# Mutations at the interface of a minibinder and the archaeal protein ACR

Target, ACR: MIRNKTSKKVLARNLKHCHSAWAKGLGCMFTFSMKHALIFHFKKQAYADLHMFFVFHPIDVLWLDGKKRVVDLEKKLLPFTYRSARCKSKFVLEFEPGTIQKTRTKLGDLIYFANNA

Starting binder, 93 residues: MRTLEELRDELGHPFNLNDPAQRDAIIELLEEIADEVEEKMGEEKVKKAREAIEKFREAKDSGMDYLSAEFMFIAIDAIKSARDILHEAIEEE

This is the structural model for those sequences.
């Protein structure tokens, strides 16, 4: 389960952790919907750009620092879109579209999830 | 002209490559980034990025299928190349 501790809302109940380069590269590619949230783990803070090539549905995205605070966000990132990272992050979280709005998630919010399931 | 930080903010907006106007807009932005970084750090710093941006523009202008993997990799290479030199220039300030 992923929660926004600041807004006290649940962001997702089902999640998958993606640590390897293979899991990160595959991501949401060749999918038509989100069955579960994705958490991409980076060993070091990095500029984590996203592309939506071969992703056939929009997603909501959170970029988190090492303390799990939201440093960037994007609502309804569309298929065939490129989105450069504006700041370094340690985690990138991907959700079904509308999640950010429904949970009132904002920059600086503190996110909770269990590390490595 | 825009500051390097303003260019980073603009590059952080999503660019939908299905839209012809957005394909044009991102190429113009990448060229502006190369121009501003060249003014600060010199021509050699931007040479690879300019080559990648030119390849992206040529793919767009020649009518390459923008849904193809080839077009997508050319676009990604150009965007990442410009982003990398932009980040270097910002860190040197």
């Amino acid at each position: 389960m992923i929660r926004n501790k600041t807004s006290k809302k649940v962001l997702a109940r089902n999640l998958k952790h993606c640590h390897s380069a293979w899991a990160k590269g595959l991501g949401c590619m060749f999918t038509f919907s989100m069955k579960h949230a994705l958490i991409f783990h980076f060993k070091k803070q990095a500029y984590a750009d996203l592309h939506m090539f071969f992703v056939f549905h929009p997603i909501d995205v959170l970029w988190l620092d090492g303390k799990k605070r939201v440093v960037d966000l994007e609502k309804k990132l569309l298929p065939f879109t490129y989105r450069s990272a504006r700041c370094k992050s340690k985690f990138v979280l991907e959700f079904e579209p509308g999640t950010i709005q429904k949970t009132r998630t904002k920059l600086g919010d503190l996110i909770y999830f269990a590390n490595n399931a | 002209m825009r500051t390097l930080e303003e260019l980073r903010d603009e590059l952080g907006h999503p660019f939908n490559l299905n839209d012809p106007a957005q394909r044009d807009a991102i190429i113009e932005l990448l060229e502006e980034i190369a121009d501003e970084v060249e003014e600060k750090m010199g021509e050699e710093k931007v040479k690879k990025a300019r080559e990648a941006i030119e390849k992206f523009r040529e793919a767009k202008d020649s009518g390459m299928d923008y849904l193809s993997a080839e077009f997508m990799f050319i676009a990604i290479d150009a965007i990442k190349s410009a982003r990398d030199i932009l980040h270097e220039a910002i860190e040197e300030e």

The site on ACR consisted mostly of loops, with an aromatic patch (H51, F53, F54, F80 and Y82) and nearby Y47, D49, E74, R83, S84 and R86. The binder met it with the end of helix 1, two loops and helix 4. All structures and binding outcomes described here were computed, and none was measured.

## 1. G12S and I79T

Predicted recognition of ACR was poorer with G12S and I79T than in the starting design. In helix 1, S12 kept glycine's backbone hydrogen bond to target R83 but engaged target R86 differently. In helix 4, T79 still lay against target Y82, although threonine offers a ring less nonpolar surface than isoleucine. Either mutation could have been responsible.

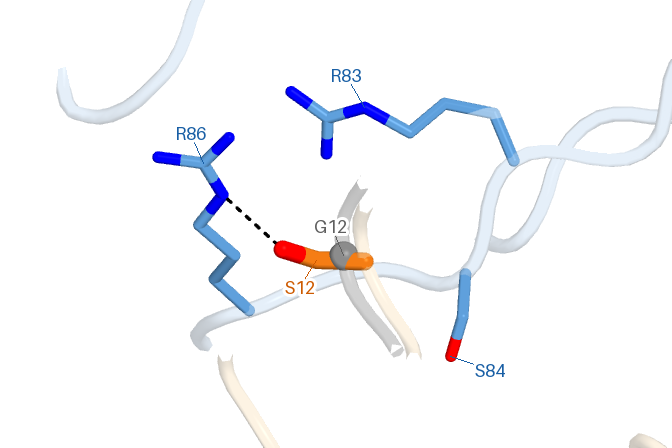
Binder G12S near target R83, S84 and R86, with the old side chain gray, the new one orange and target residues blue. The close-ups each come from a single predicted structure, whose polar contacts are dashed; the text counts only contacts that most of the models share.

## 2. F15P

The loop mutation F15P was predicted to bind far worse than the starting design. F15 had formed a backbone-to-backbone hydrogen bond with target Y82, and the variant could not be placed reliably. Proline lacks an amide hydrogen and restricts the backbone, which may have prevented this pairing.

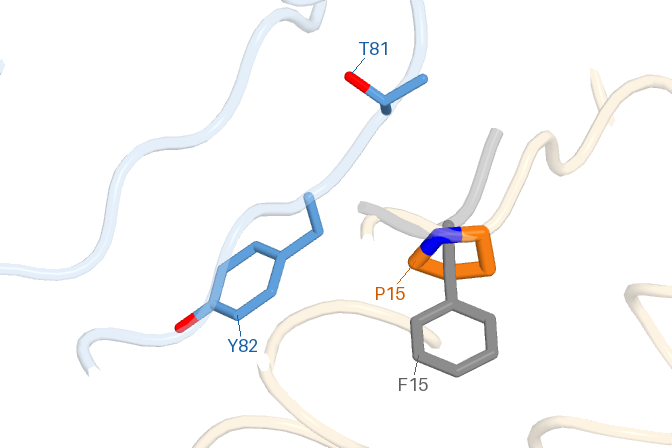
Binder F15P beside target T81 and Y82.

## 3. P14A and H87Y

With P14A and H87Y, modelled binding weakened. Loop residue P14 had rested on target E74, whereas A14 touched target R83. In helix 4, Y87 retained histidine's packing on target Y47 and added a hydrogen bond to the backbone of target A85. The extra bond may have been outweighed by a more flexible loop.

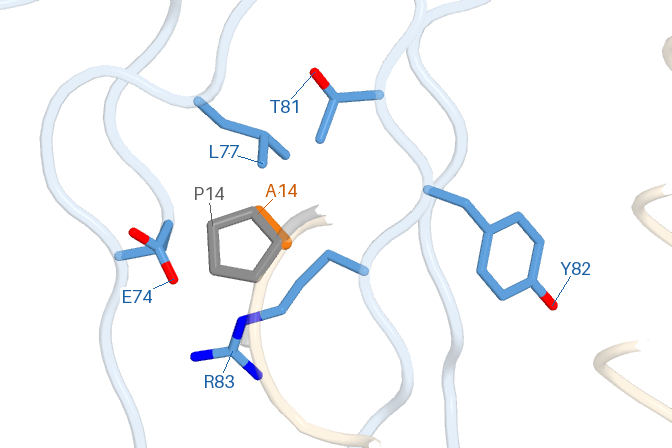
Binder P14A with target E74, L77, T81, Y82 and R83.

## 4. I26R

The I26R variant was predicted to bind about as well as the starting design, which was retained. Neither side chain at this helix 2 position made lasting contact with ACR, probably explaining the tolerance for a charge.

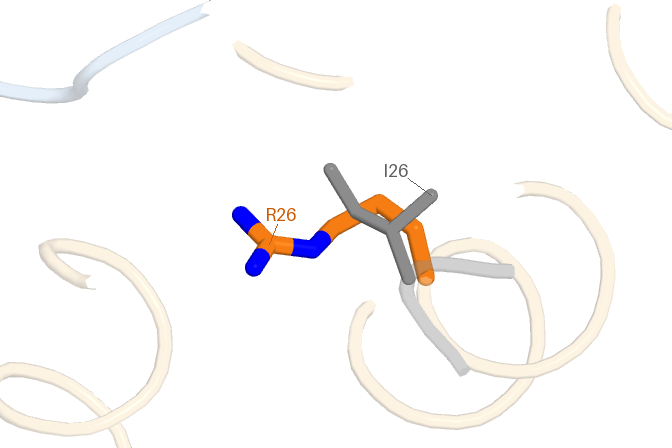
Binder I26R, with no target residue close enough to be drawn.

## 5. N16P and R83N

Predicted recognition improved with N16P and R83N, and this variant became the best design so far. Loop position 16 only brushed the target before and after, but proline may have stiffened the segment that pairs with the backbone of target F80 and Y82.

In helix 4, arginine's salt bridge to target D49 and hydrogen bond to the target Y47 backbone gave way to hydrogen bonds from N83 to target D49 and S84. Binder F71 also gained packing on target F53. The two mutations' contributions were not separated.

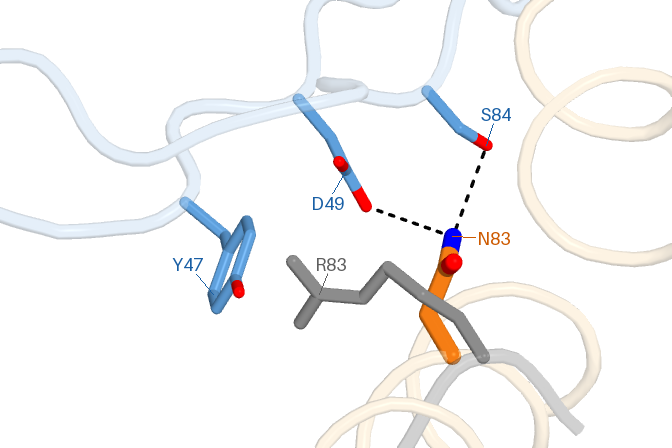
Binder R83N among target Y47, D49 and S84.

## 6. F15S and N18A

The loop mutations F15S and N18A were expected to bind less well than the best design so far. S15 preserved the backbone bond to target Y82, while A18 only grazed target F80, on which asparagine had packed. Smaller side chains may have left the loop less well supported.

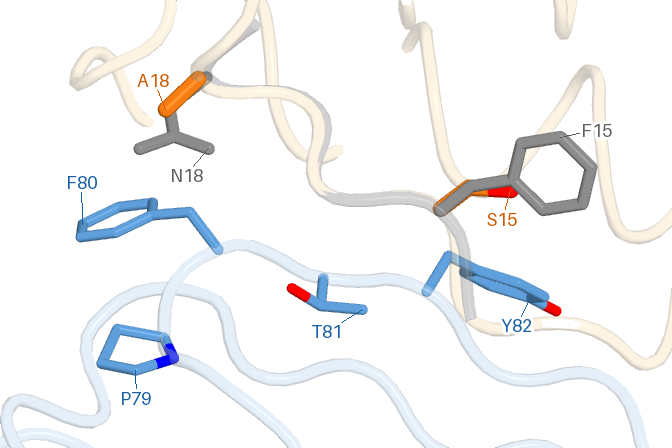
Binder F15S and N18A alongside target P79, F80, T81 and Y82.

## 7. I79E and H87I

Modelled binding fell sharply with I79E and H87I, both in helix 4. The original residues had packed on target Y82 and Y47, respectively, and the variant yielded no dependable complex. A carboxylate is a poor substitute for nonpolar packing on a ring, although losing the histidine may also have mattered.

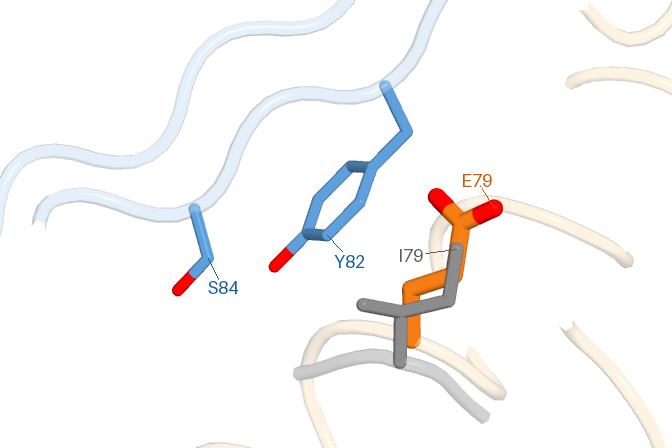
Binder I79E near target Y82 and S84.

## 8. R8H

The R8H variant was a much weaker predicted binder than the best design so far. In helix 1, histidine packed on target R86, which arginine had scarcely reached. Elsewhere, binder Y66 and F71 lost contact with target F80 and F53. The local contacts did not explain so large a decline.

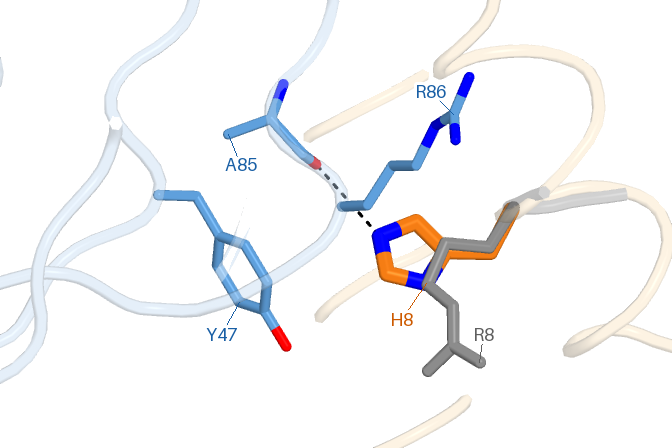
Binder R8H with target Y47, A85 and R86.

## 9. P14K and L17V

Predicted recognition was far poorer with the loop mutations P14K and L17V, and no reliable binding mode emerged. P14 had contacted target E74, while L17 had packed on target F53 and paired with the backbone of target F80. Lysine may have loosened the loop, or the shorter valine may have fallen short of the ring.

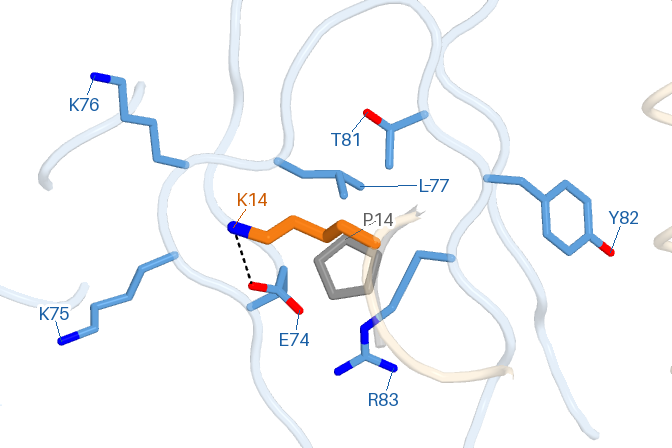
Binder P14K with target E74, K75, K76, L77, T81, Y82 and R83.

## 10. A69L

A69L was expected to bind better than the best design so far and was carried forward. Alanine at this helix 4 position had hardly reached target F54, whereas leucine packed against it. The longer nonpolar side chain probably covered more of the aromatic patch.

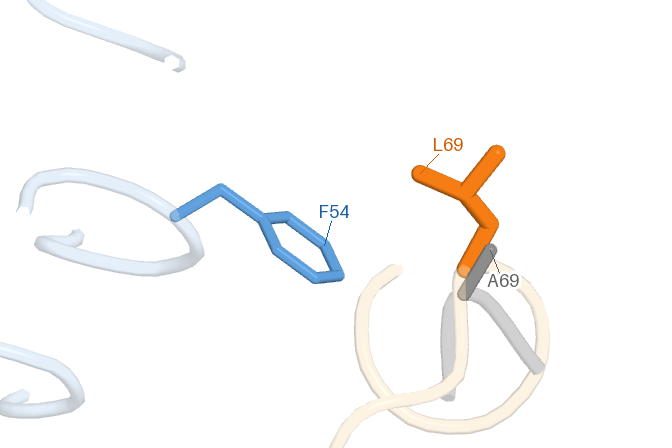
Binder A69L beside target F54.

## 11. F15S and P16N

With F15S and the reversion P16N, modelled binding weakened greatly. The loop kept its backbone bond to target Y82, and position 16 still only skimmed target F80 and T81. However, binder Y66 and F71 lost their packing on the aromatic patch, suggesting that this loop influenced how the rest of the binder sat.

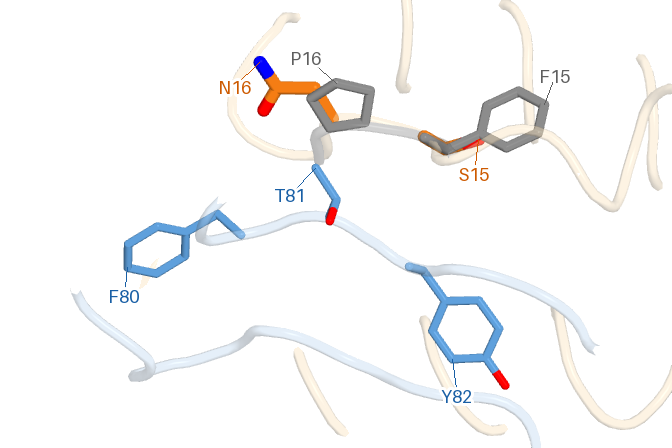
Binder F15S and P16N near target F80, T81 and Y82.

## 12. P16I and I79Y

The variant carrying P16I and I79Y was a far weaker predicted binder. In the loop, I16 lost proline's faint target contacts. In helix 4, Y79 reached target F53 as well as Y82, but the binder shifted and lost its backbone bonds to target Y82 and R86. Tyrosine's bulk, the missing proline or both may have displaced it.

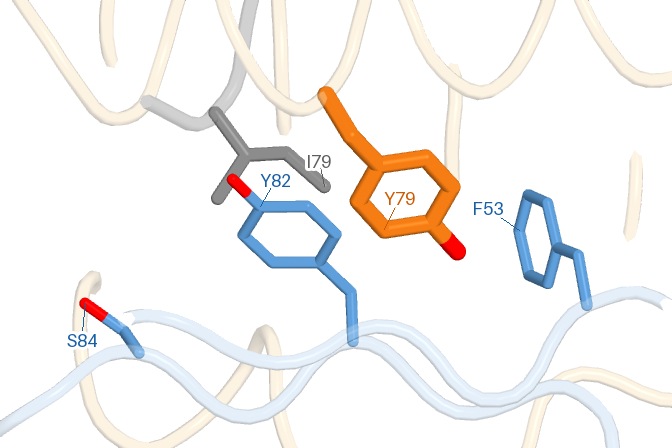
Binder I79Y with target F53, Y82 and S84.

## 13. F15S

With F15S alone, predicted recognition was poorer than in the best design so far. The backbone bond to target Y82 survived, so the phenylalanine side chain evidently mattered too, perhaps by supporting the loop. The decline was smaller than in variant 11, suggesting that P16N had added a cost there.

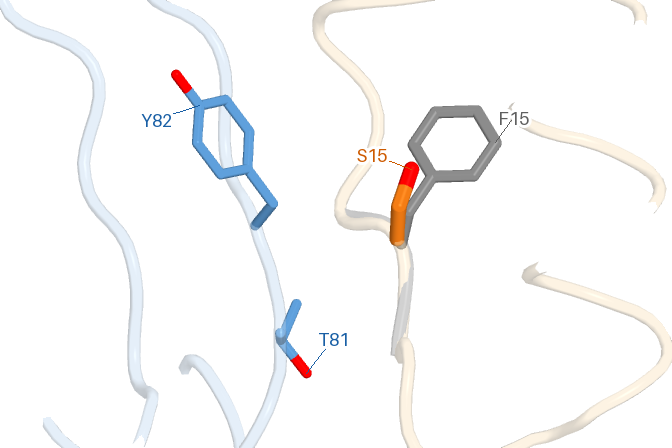
Binder F15S next to target T81 and Y82.

## 14. L67M and K80A

L67M and K80A were expected to improve binding, and this variant became the best design so far. Loop residue 67 packed on target F80 both as leucine and as the more flexible methionine. In helix 4, lysine had grazed target Y47, D49 and Y82, and alanine grazed only Y82. A closer methionine fit or removal of a little-used charge could have helped, but the contacts did not settle this.

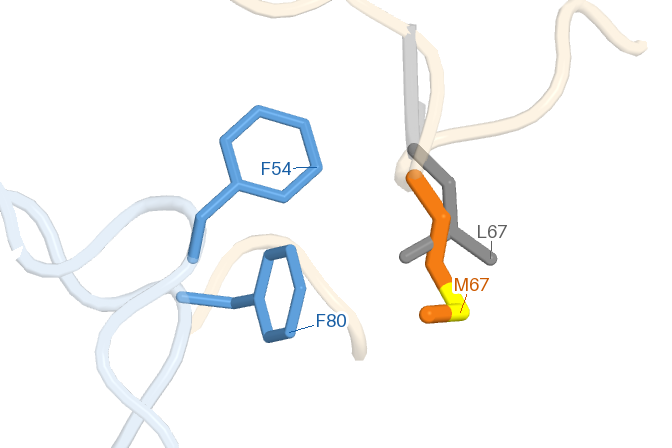
Binder L67M near target F54 and F80.

## 15. H13Q and P16N

Modelled binding weakened with the loop mutations H13Q and P16N. Position 13 remained in marginal contact with target Y82, R83 and R86, and N16 touched the target only lightly. As in variant 11, binder Y66 and F71 lost their packing, consistent with a shaping role for P16, although H13Q may have contributed.

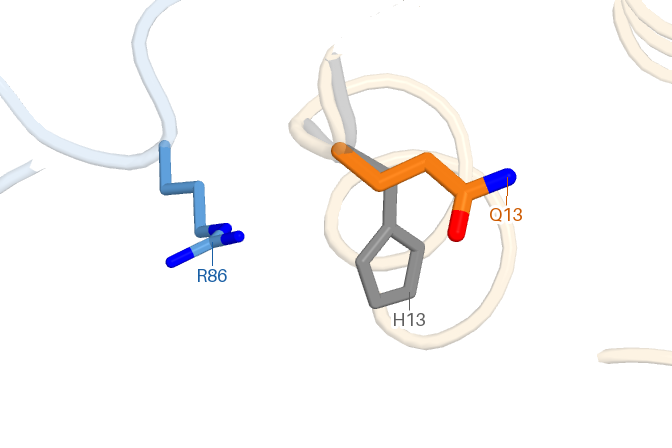
Binder H13Q beside target R86.

## 16. F15S and I79G

The F15S and I79G variant was a much weaker predicted binder and had no trustworthy placement on ACR. Both original residues had engaged target Y82, one through the loop backbone and one from helix 4. Glycine removes the packing side chain and tends to destabilize helices, probably compounding the cost of F15S.

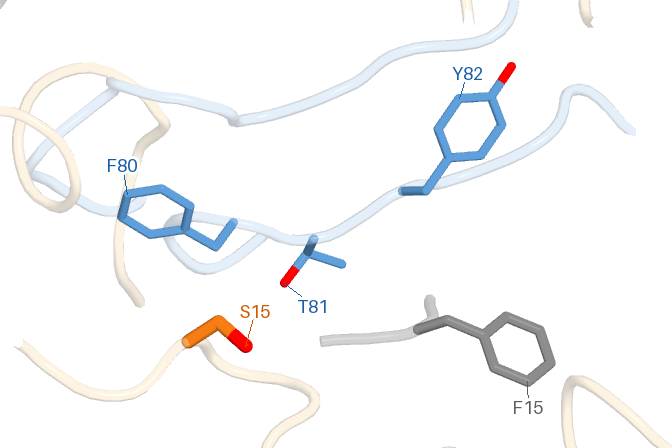
Binder F15S with target F80, T81 and Y82, shown with the variant laid onto the earlier design's pose.

## 17. F15S and I26Y

Predicted recognition was far poorer with F15S and I26Y. S15 again kept the backbone bond to target Y82. Unlike isoleucine, Y26 reached from helix 2 to brush target Y82 and S84. It may have crowded the interface, but such light contacts did not account for the size of the loss.

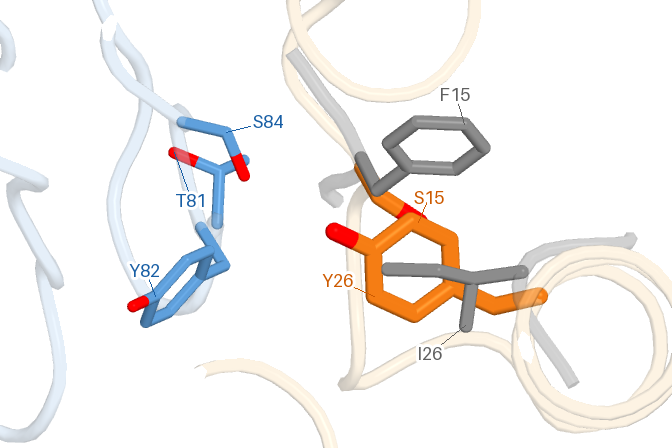
Binder F15S and I26Y near target T81, Y82 and S84.

## The final design and what ACR favors

The best design overall was variant 14, carrying N16P, L67M, A69L, K80A and R83N. It was predicted to bind far better than the starting design, with a confidently modelled interface.

Final binder: MRTLEELRDELGHPFPLNDPAQRDAIIELLEEIADEVEEKMGEEKVKKAREAIEKFREAKDSGMDYMSLEFMFIAIDAIASANDILHEAIEEE

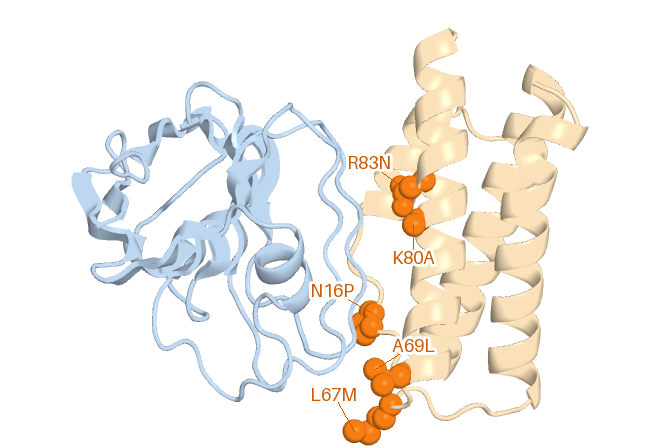
The final complex, with the target pale blue, the binder pale orange and side chains that differ from the start as orange spheres.

The predictions favored a well-supported loop whose backbone paired with target Y82 and F80 through binder F15 and L17. Phenylalanine was preferred at position 15, and the best design had prolines at 14 and 16. Nearby, binder G12 formed backbone hydrogen bonds to target R83 and R86.

They also favored broad nonpolar coverage of the aromatic patch: binder Y66 and M67 on target F80, L69 on F54, F71 on F53, M72 on M29, F53 and F54, I76 on H51 and F53, and I79 on Y82. A69L was the only gain attributable to a single mutation. At the edge, binder N83 hydrogen-bonded to target S84, binder H87 packed on target Y47, and binder E91 formed a salt bridge with target K88.

The predictions argued against serine or proline at binder position 15 and histidine at position 8. Variants that replaced P14, P16 or I79 also fared worse, although each carried a second mutation. A medium-sized aliphatic residue therefore appeared safest at 79, rather than a polar, charged, tiny or aromatic one. New contacts alone did not ensure better predicted binding, particularly when existing backbone pairing or aromatic packing was lost.